The target is dUTP diphosphatase from Erysipelotrichales.

Target sequence: MIEQLHELLEMQRVLDEAILKEHGNVYDEKIAEQMKIALFVELGELMNEMPTKFKHWKKTAKDNREAALVEYVDALHFALSLTNHTVQRGKYDDDYEEYSDLVHLDYSWILYSIMHECCSPDANLKMILGHLFILGNKLGFTWDEVYQVYKAKNQVNYERLANGY

Starting binder sequence: GIMDMVFTLMKAVGPAAWELAAYILNGDDDDDDDDDDEANELLLKAMSGIVDLAKMDDDDEDAEEKFEEILDIIDEAEDLLR

Structure prediction before any mutation:
Amino acid sequence: MIEQLHELLEMQRVLDEAILKEHGNVYDEKIAEQMKIALFVELGELMNEMPTKFKHWKKTAKDNREAALVEYVDALHFALSLTNHTVQRGKYDDDYEEYSDLVHLDYSWILYSIMHECCSPDANLKMILGHLFILGNKLGFTWDEVYQVYKAKNQVNYERLANGY
Amino acid sequence: GIMDMVFTLMKAVGPAAWELAAYILNGDDDDDDDDDDEANELLLKAMSGIVDLAKMDDDDEDAEEKFEEILDIIDEAEDLLR
């Protein structure tokens, strides 16, 4: 897991640098704020696709696992981007074992923890990633399918850049 | 604009969600957990509303009404948490 996480962080870093170069931008606090908003919105989309896990008040709720996986990976994309913004100043070397106990908490509590950090002025990106991995585990997403969906979406983004958006 | 409203609502819902989590984790067995369930439902509805607001066009005349509706939901949830 940790080796594959480092691969995703590197893939995300390369993509972000390519996008920033294409638009003549520098990753700053305004872009970081936009990424936090995007992460929050994608988590809300995920919640909407998994109502049996998050919306117990809906009597006829039906989960859409395939759509939820896409929304989860979109959230992961933004979380990786935010983490790389921090890691540009140092190494990222967390094993996330300290978050393993969260698997016993309700889905809403894990979601709320991520939402709270998204809104903090000093967001703890390690905590965001750790909670996001536990959430994916509780939702029944395997690391292999998350990894494959991420790589496919990353490749699409590269093809769009190569073709001149 | 819409994104300013969205970020304002995110800043309102985040602390309320954290307060609910801390309340439940530190609560003893003599508290009624029906209020916790109702507060949880309201906060998830507020989050769903924020997602809907984020998808609206900047010139949508209903955006301010939606913003205030979401604020009211968050306030109600906070009232349950005391």
């Amino acid at each position: 897991m940790i080796e594959q996480l480092h691969e995703l962080l590197e893939m995300q870093r390369v993509l972000d640098e390519a996008i920033l170069k294409e638009h003549g931008n520098v990753y700053d606090e305004k872009i970081a704020e936009q990424m936090k908003i995007a992460l929050f919105v994608e988590l809300g989309e995920l919640m909407n696709e998994m109502p049996t896990k998050f919306k117990h008040w809906k009597k006829t709720a039906k989960d859409n696992r395939e759509a939820a996986l896409v929304e989860y990976v979109d959230a992961l994309h933004f979380a990786l981007s935010l983490t790389n913004h921090t890691v540009q100043r140092g190494k990222y070397d967390d094993d996330y074992e300290e978050y393993s106990d969260l698997v016993h908490l309700d889905y809403s509590w894990i979601l709320y923890s991520i939402m709270h950090e998204c809104c903090s002025p000093d967001a703890n990106l390690k905590m965001i990633l750790g909670h996001l991995f536990i959430l994916g585990n509780k939702l029944g997403f395997t690391w292999d399918e998350v990894y494959q969906v991420y790589k496919a979406k990353n490749q699409v983004n590269y093809e769009r850049l190569a073709n001149g958006y | 604009g819409i994104m300013d409203m969205v970020f304002t609502l995110m800043k309102a819902v985040g602390p309320a969600a954290w307060e609910l989590a801390a309340y439940i984790l530190n609560g003893d067995d003599d508290d009624d957990d029906d209020d916790d369930d109702e507060a949880n439902e309201l906060l998830l509805k507020a989050m769903s509303g924020i997602v809907d607001l984020a998808k609206m066009d900047d010139d949508d005349e209903d955006a301010e009404e939606k913003f205030e509706e979401i604020l009211d939901i968050i306030d109600e949830a906070e009232d349950l948490l005391r």

All structures and changes in binding described here are computational predictions, not measurements.

The first design applies Met10Val/Glu41Gly to the starting binder, and predicted binding is reduced. Met10, in the binder's first helix, lies against target Ile37, Phe40 and Cys119, while Glu41, in the second helix, rests on target Trp57. Shortening both side chains may forfeit this packing, and glycine can destabilize a helix, but the variant cannot be placed reliably on the target.

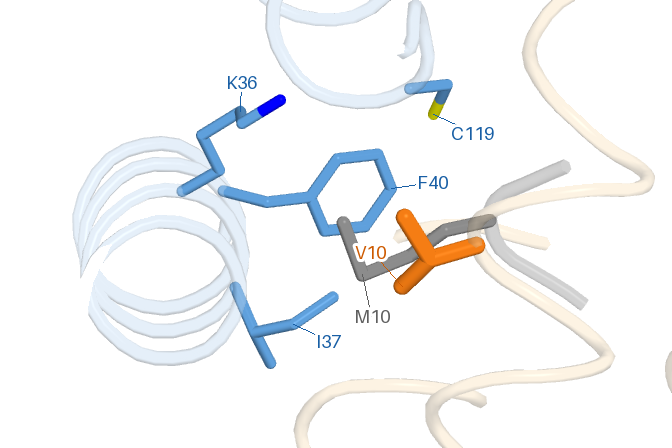
Met10Val near target Lys36, Ile37, Phe40 and Cys119, with the old side chain in gray, the new one in orange and target residues in blue. Here and below, any dashes link polar atoms that lie close in one sampled model; some don't hold up in repeat predictions, and the text doesn't count them.

With Leu20Tyr/Lys55Phe, the design is expected to be a weaker binder than the start. Binder Leu20 originally meets target Trp109 and Tyr112, and binder Lys55 forms a salt bridge with target Glu45. Phenylalanine cannot pair with that charge, and tyrosine may fit poorly in the leucine's space, although the new contacts are uncertain.

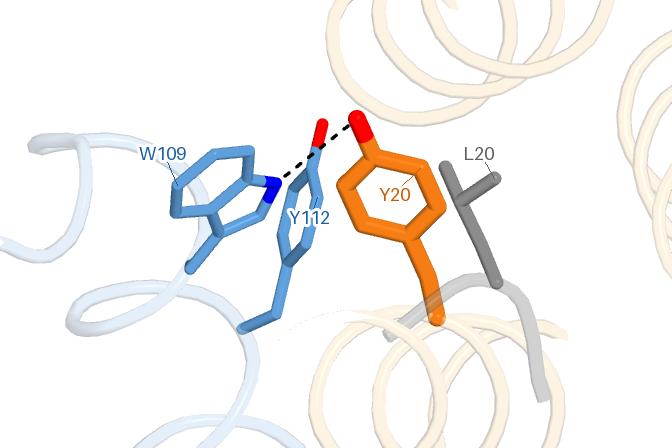
Leu20Tyr beside target Trp109 and Tyr112.

Leu44Glu/Ala54Leu/Lys55Tyr is computed to be unfavorable. In the starting binder, Leu44 sits among target Met47, Trp57 and Tyr112, and Ala54 only grazes target Val41. The substitutions bring a carboxylate to a largely nonpolar site and remove the charge that pairs with target Glu45. Either could be costly, but no dependable structure emerges to show it.

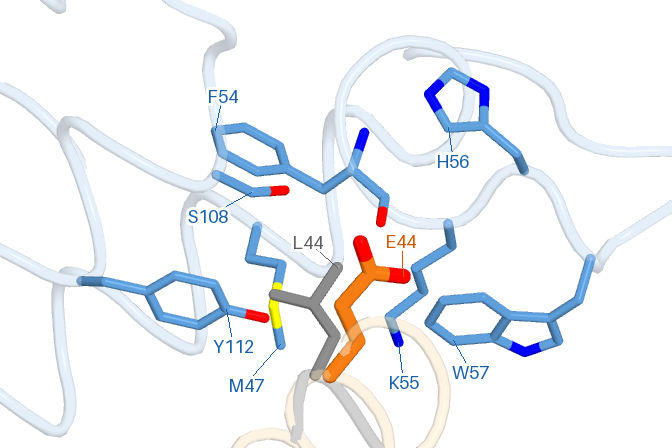
Leu44Glu, overlaid on the earlier design's pose, among target residues including Met47, Trp57 and Tyr112.

Predicted affinity falls with Glu41Arg/Ile50Arg. The binder's Glu41 had leaned on target Trp57, and its Ile50 on target Phe40. Where the arginines would lie is unclear, but a long, charged side chain is plausibly a poor replacement for a compact hydrocarbon against the phenyl ring.

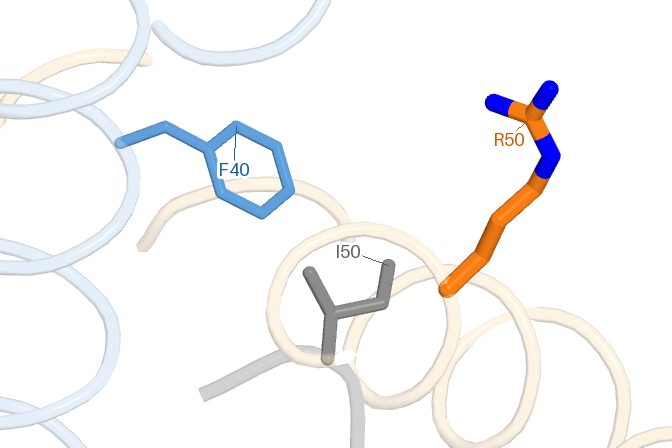
Ile50Arg, overlaid on the earlier design's pose, next to target Phe40.

Leu44Ala alone leaves predicted binding essentially unchanged, and the starting sequence remains the best design so far. Given the leucine's contacts with target Met47, Trp57 and Tyr112, trimming it to a methyl group would seem costly. The contacts do not explain this tolerance, and the variant's binding geometry is in doubt.

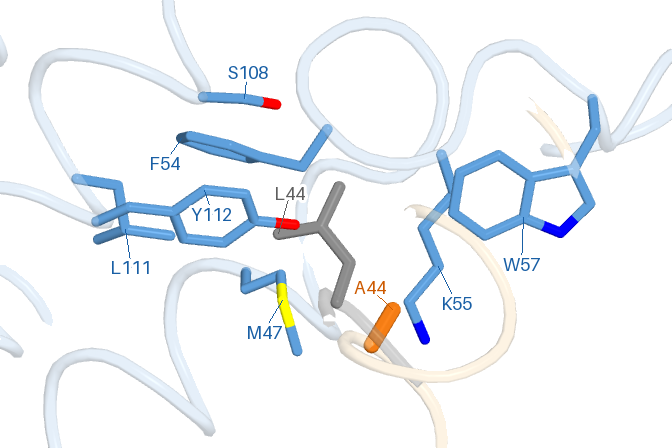
Leu44Ala with nearby target residues, including Met47, Trp57 and Tyr112.

The next design carries Ser48Leu, and predicted affinity rises sharply. The serine, in the second helix, makes hydrogen bonds to target Asn48 and Lys55. Leucine trades these for packing against target Gly44, Met47, Lys55 and Trp57. Elsewhere, binder Asn40 gains a hydrogen bond to target Ser108, and binder Val51 shifts from target Gly44 to Phe40.

A glycine in a target helix leaves room that a larger side chain can fill. Burying nonpolar surface there is probably worth more than the serine's hydrogen bonds, which must compete with water. This becomes the best design so far, and Leu48 is carried forward.

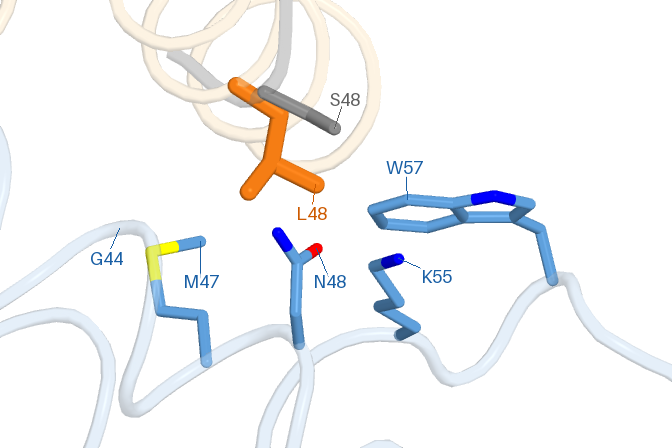
Ser48Leu among target Gly44, Met47, Asn48, Lys55 and Trp57.

On this background, Ala21Tyr is expected to hurt. The alanine lightly brushes target Trp109 and Tyr112, whereas the tyrosine lies against Trp109, and binder Val51 regains contact with target Gly44. These added contacts do not account for the result, and the alanine stays.

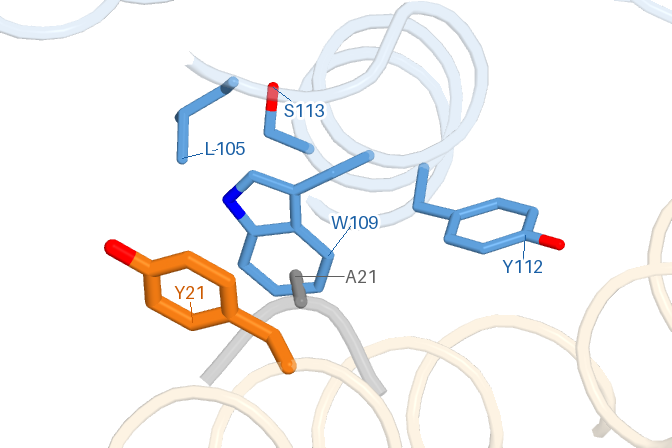
Ala21Tyr near target Leu105, Trp109, Tyr112 and Ser113.

Asn40Phe is computed to be strongly unfavorable. The asparagine makes hydrogen bonds to target Ser108 and Tyr112, with a backbone hydrogen bond to Tyr112 as well. Phenylalanine meets target Trp109 and Tyr112 but keeps none of these bonds. Binder Leu20 and Leu43 also lose touch with target Tyr112, and binder Glu41 with target Trp57. New packing of binder Val51 on target Gly44 and binder Lys55 on target Glu45 evidently does not compensate. The ring seems both to remove polar contacts and to unsettle its neighbors.

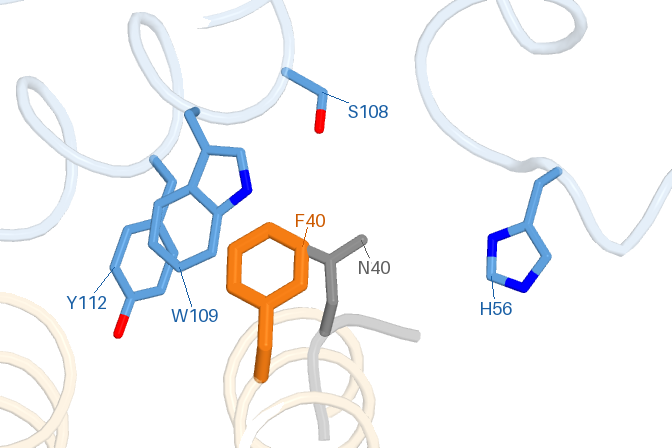
Asn40Phe beside target His56, Ser108, Trp109 and Tyr112.

For Lys11Leu/Leu44Tyr/Lys45Ala, predicted binding is reduced. Leu11 settles against target Cys119, which the lysine scarcely reached. Tyr44 keeps target Met47 and Trp57, exchanges Tyr112 for Phe54 and makes a hydrogen bond to Ser108. Binder Val13 and Leu25 pick up target Phe40 and Leu105, respectively. However, Ala45 gives up the lysine's contact with target Trp57, and binder Leu48 parts from target Lys55. Losses along this target loop may outweigh the gains, though no single substitution can be blamed.

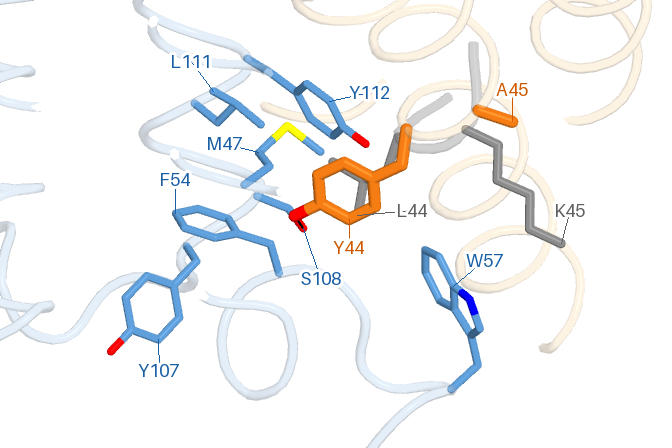
Leu44Tyr/Lys45Ala with target residues including Met47, Phe54, Trp57 and Ser108.

A design bearing Glu41Asp/Leu44Ala/Met47Glu is expected to be a much weaker binder than the best design so far. Binder Glu41 and Leu44 had both touched target Trp57, and binder Met47 had covered target Phe40 and Met115. The new arrangement is unresolved. Since Leu44Ala was about neutral in the starting binder, a charge facing the Phe40 patch is a reasonable suspect, but its effect is not isolated.

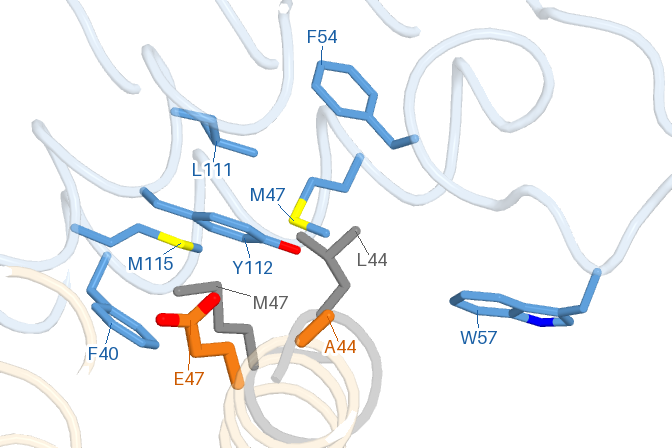
Leu44Ala/Met47Glu near target residues including Phe40, Trp57, Tyr112 and Met115.

Predicted affinity falls steeply with Lys11Trp/Asn40Ile/Leu44Glu. Binder Lys11 had only skimmed target Cys119, so there is little contact to lose there. Isoleucine, however, cannot reproduce the asparagine's side-chain hydrogen bonds to target Ser108 and Tyr112, and glutamate again replaces a leucine in nonpolar surroundings. These explanations rest on the old contacts, because the variant has no well-defined position on the target.

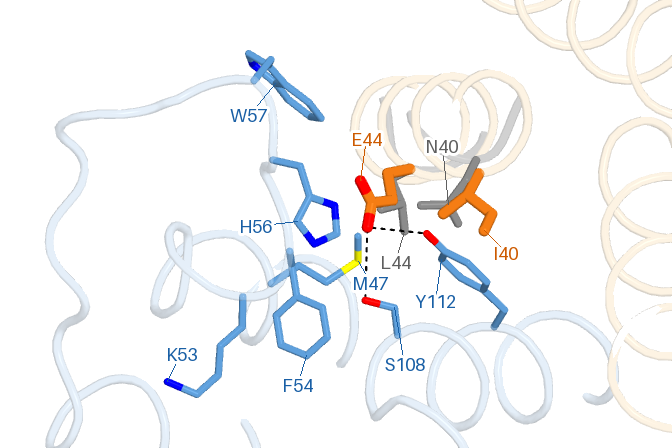
Asn40Ile/Leu44Glu among target residues including Met47, Trp57, Ser108 and Tyr112.

Lys55Gln is expected to hurt. The binder's lysine forms a salt bridge with target Glu45, and the glutamine reaches the same partner through a hydrogen bond. With no other change in contacts, the comparison suggests that the positive charge itself matters and that a neutral donor is an incomplete replacement.

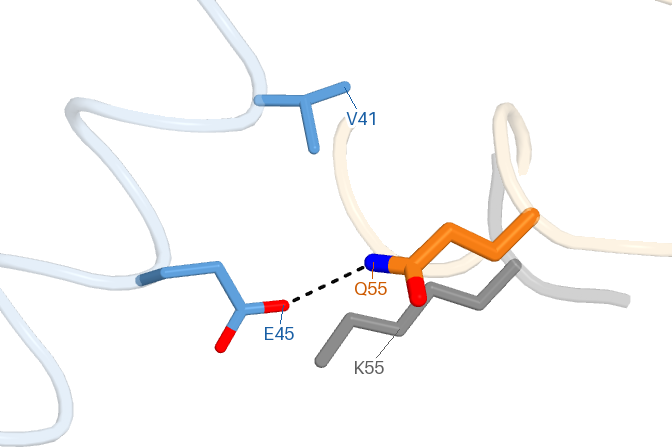
Lys55Gln next to target Val41 and Glu45.

With Val51Gln, predicted binding is greatly reduced. The valine nestles against target Phe40 and Val41. Glutamine is longer, and its amide would probably have to shed water without finding a good partner on this hydrophobic surface, although there is no trustworthy model of its contacts.

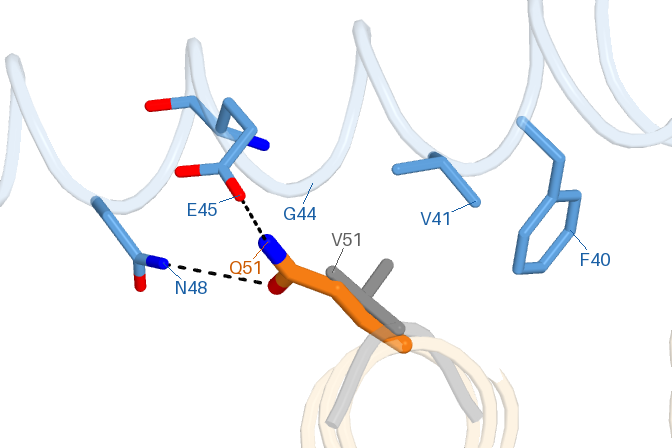
Val51Gln near target Phe40, Val41, Gly44, Glu45 and Asn48.

Trp18Thr, in the first helix, is computed to be unfavorable. The tryptophan rests on target His116, whereas threonine hardly reaches it. The short side chain apparently leaves too much of the gap between the helices unfilled.

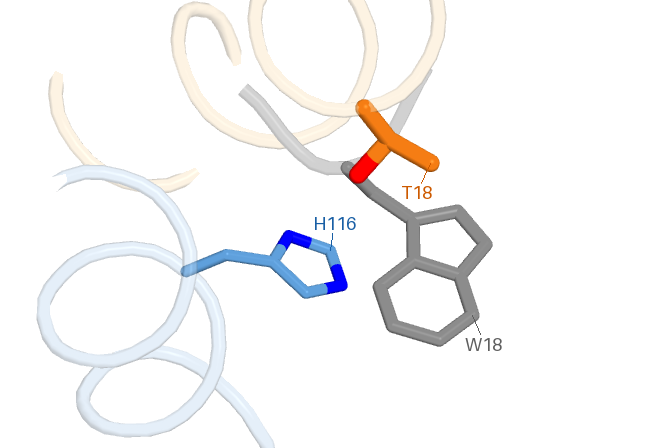
Trp18Thr beside target His116.

Phe7Met/Gly14Val is expected to help. Methionine preserves the phenylalanine's contacts with target Glu33 and Ile37. The glycine had only marginal contact with target His116 and Cys119, but valine engages both, along with Met115. Filling this space is a plausible source of the gain, though neither substitution is tested alone. Both join Leu48 in the best design so far.

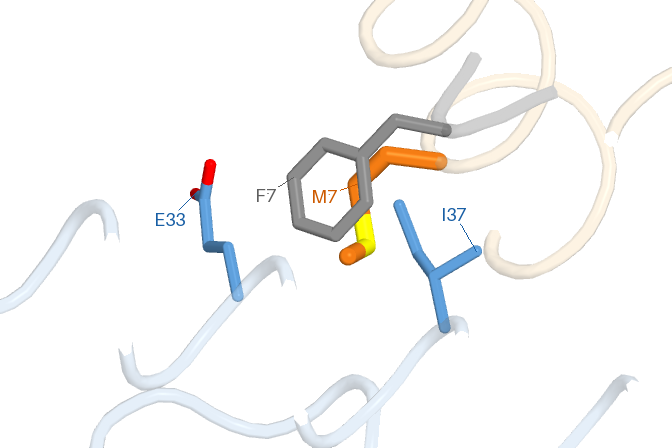
Phe7Met next to target Glu33 and Ile37.

Adding Lys11Arg/Trp18Lys/Met47Ile gives a design expected to be a stronger binder, and all three substitutions are kept. Arg11 retains the contact that the lysine now makes with target Cys119 and adds a hydrogen bond to that residue's backbone. Lys18 extends along target Trp109, Tyr112, Ser113 and His116, where tryptophan met only His116. Taken with the threonine result, this suggests that reach matters more here than aromaticity. Ile47 holds the methionine's contacts with target Phe40, Tyr112 and Met115 but loses Leu111.

Elsewhere, binder Met10, Leu25 and Leu44 gain target Cys118, Asp106 and Lys55, respectively. Binder Val13 leaves target Met115, and binder Asn40 loses hydrogen bonds to target Ser108 and Tyr112, so those bonds appear dispensable in this setting. The credit belongs to the combination.

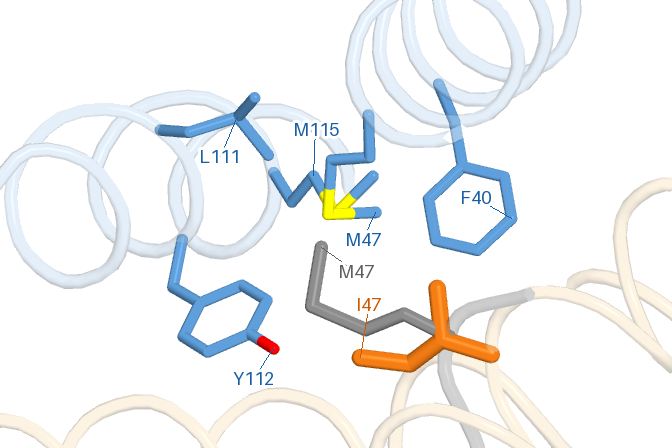
Met47Ile in the binder, among target Phe40, Met47, Leu111, Tyr112 and Met115.

The best design overall carries Phe7Met/Lys11Arg/Gly14Val/Trp18Lys/Met47Ile/Ser48Leu. Its predicted binding is greatly improved over the start, and its interface is modelled with confidence.

Final binder sequence: GIMDMVMTLMRAVVPAAKELAAYILNGDDDDDDDDDDEANELLLKAILGIVDLAKMDDDDEDAEEKFEEILDIIDEAEDLLR

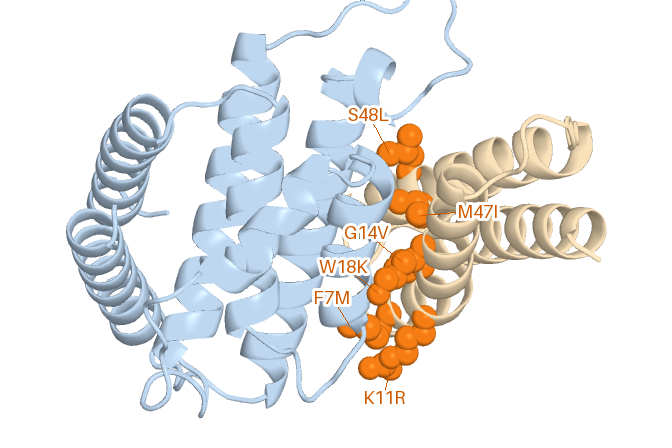
The whole final complex, with the target in pale blue, the binder in pale orange and side chains that differ from the start as orange spheres.

Against this target, the predictions favor two helices presenting a mostly aliphatic face. Binder Met10, Ile47, Ile50 and Val51 gather around target Phe40, while binder Leu48, the clearest single gain, covers target Gly44 and Asn48 in the final complex. Binder Glu41 and Leu44 meet target Trp57 in the adjoining loop. On the first helix, the favored combinations place methionine at position 7 against target Ile37, a small hydrophobic side chain at 14 against target Met115, His116 and Cys119, and a long side chain at 18. Polar groups are favored where they have a definite partner, as binder Lys55 does in target Glu45 and binder Arg11 does in the backbone of target Cys119.

The predictions disfavor glutamine at binder position 51, loss of the positive charge at 55, a short side chain at 18, and the aromatic rings tried at 21 and 40. Charged residues at 44, 47 and 50 also seem best avoided, although that evidence comes only from combined substitutions.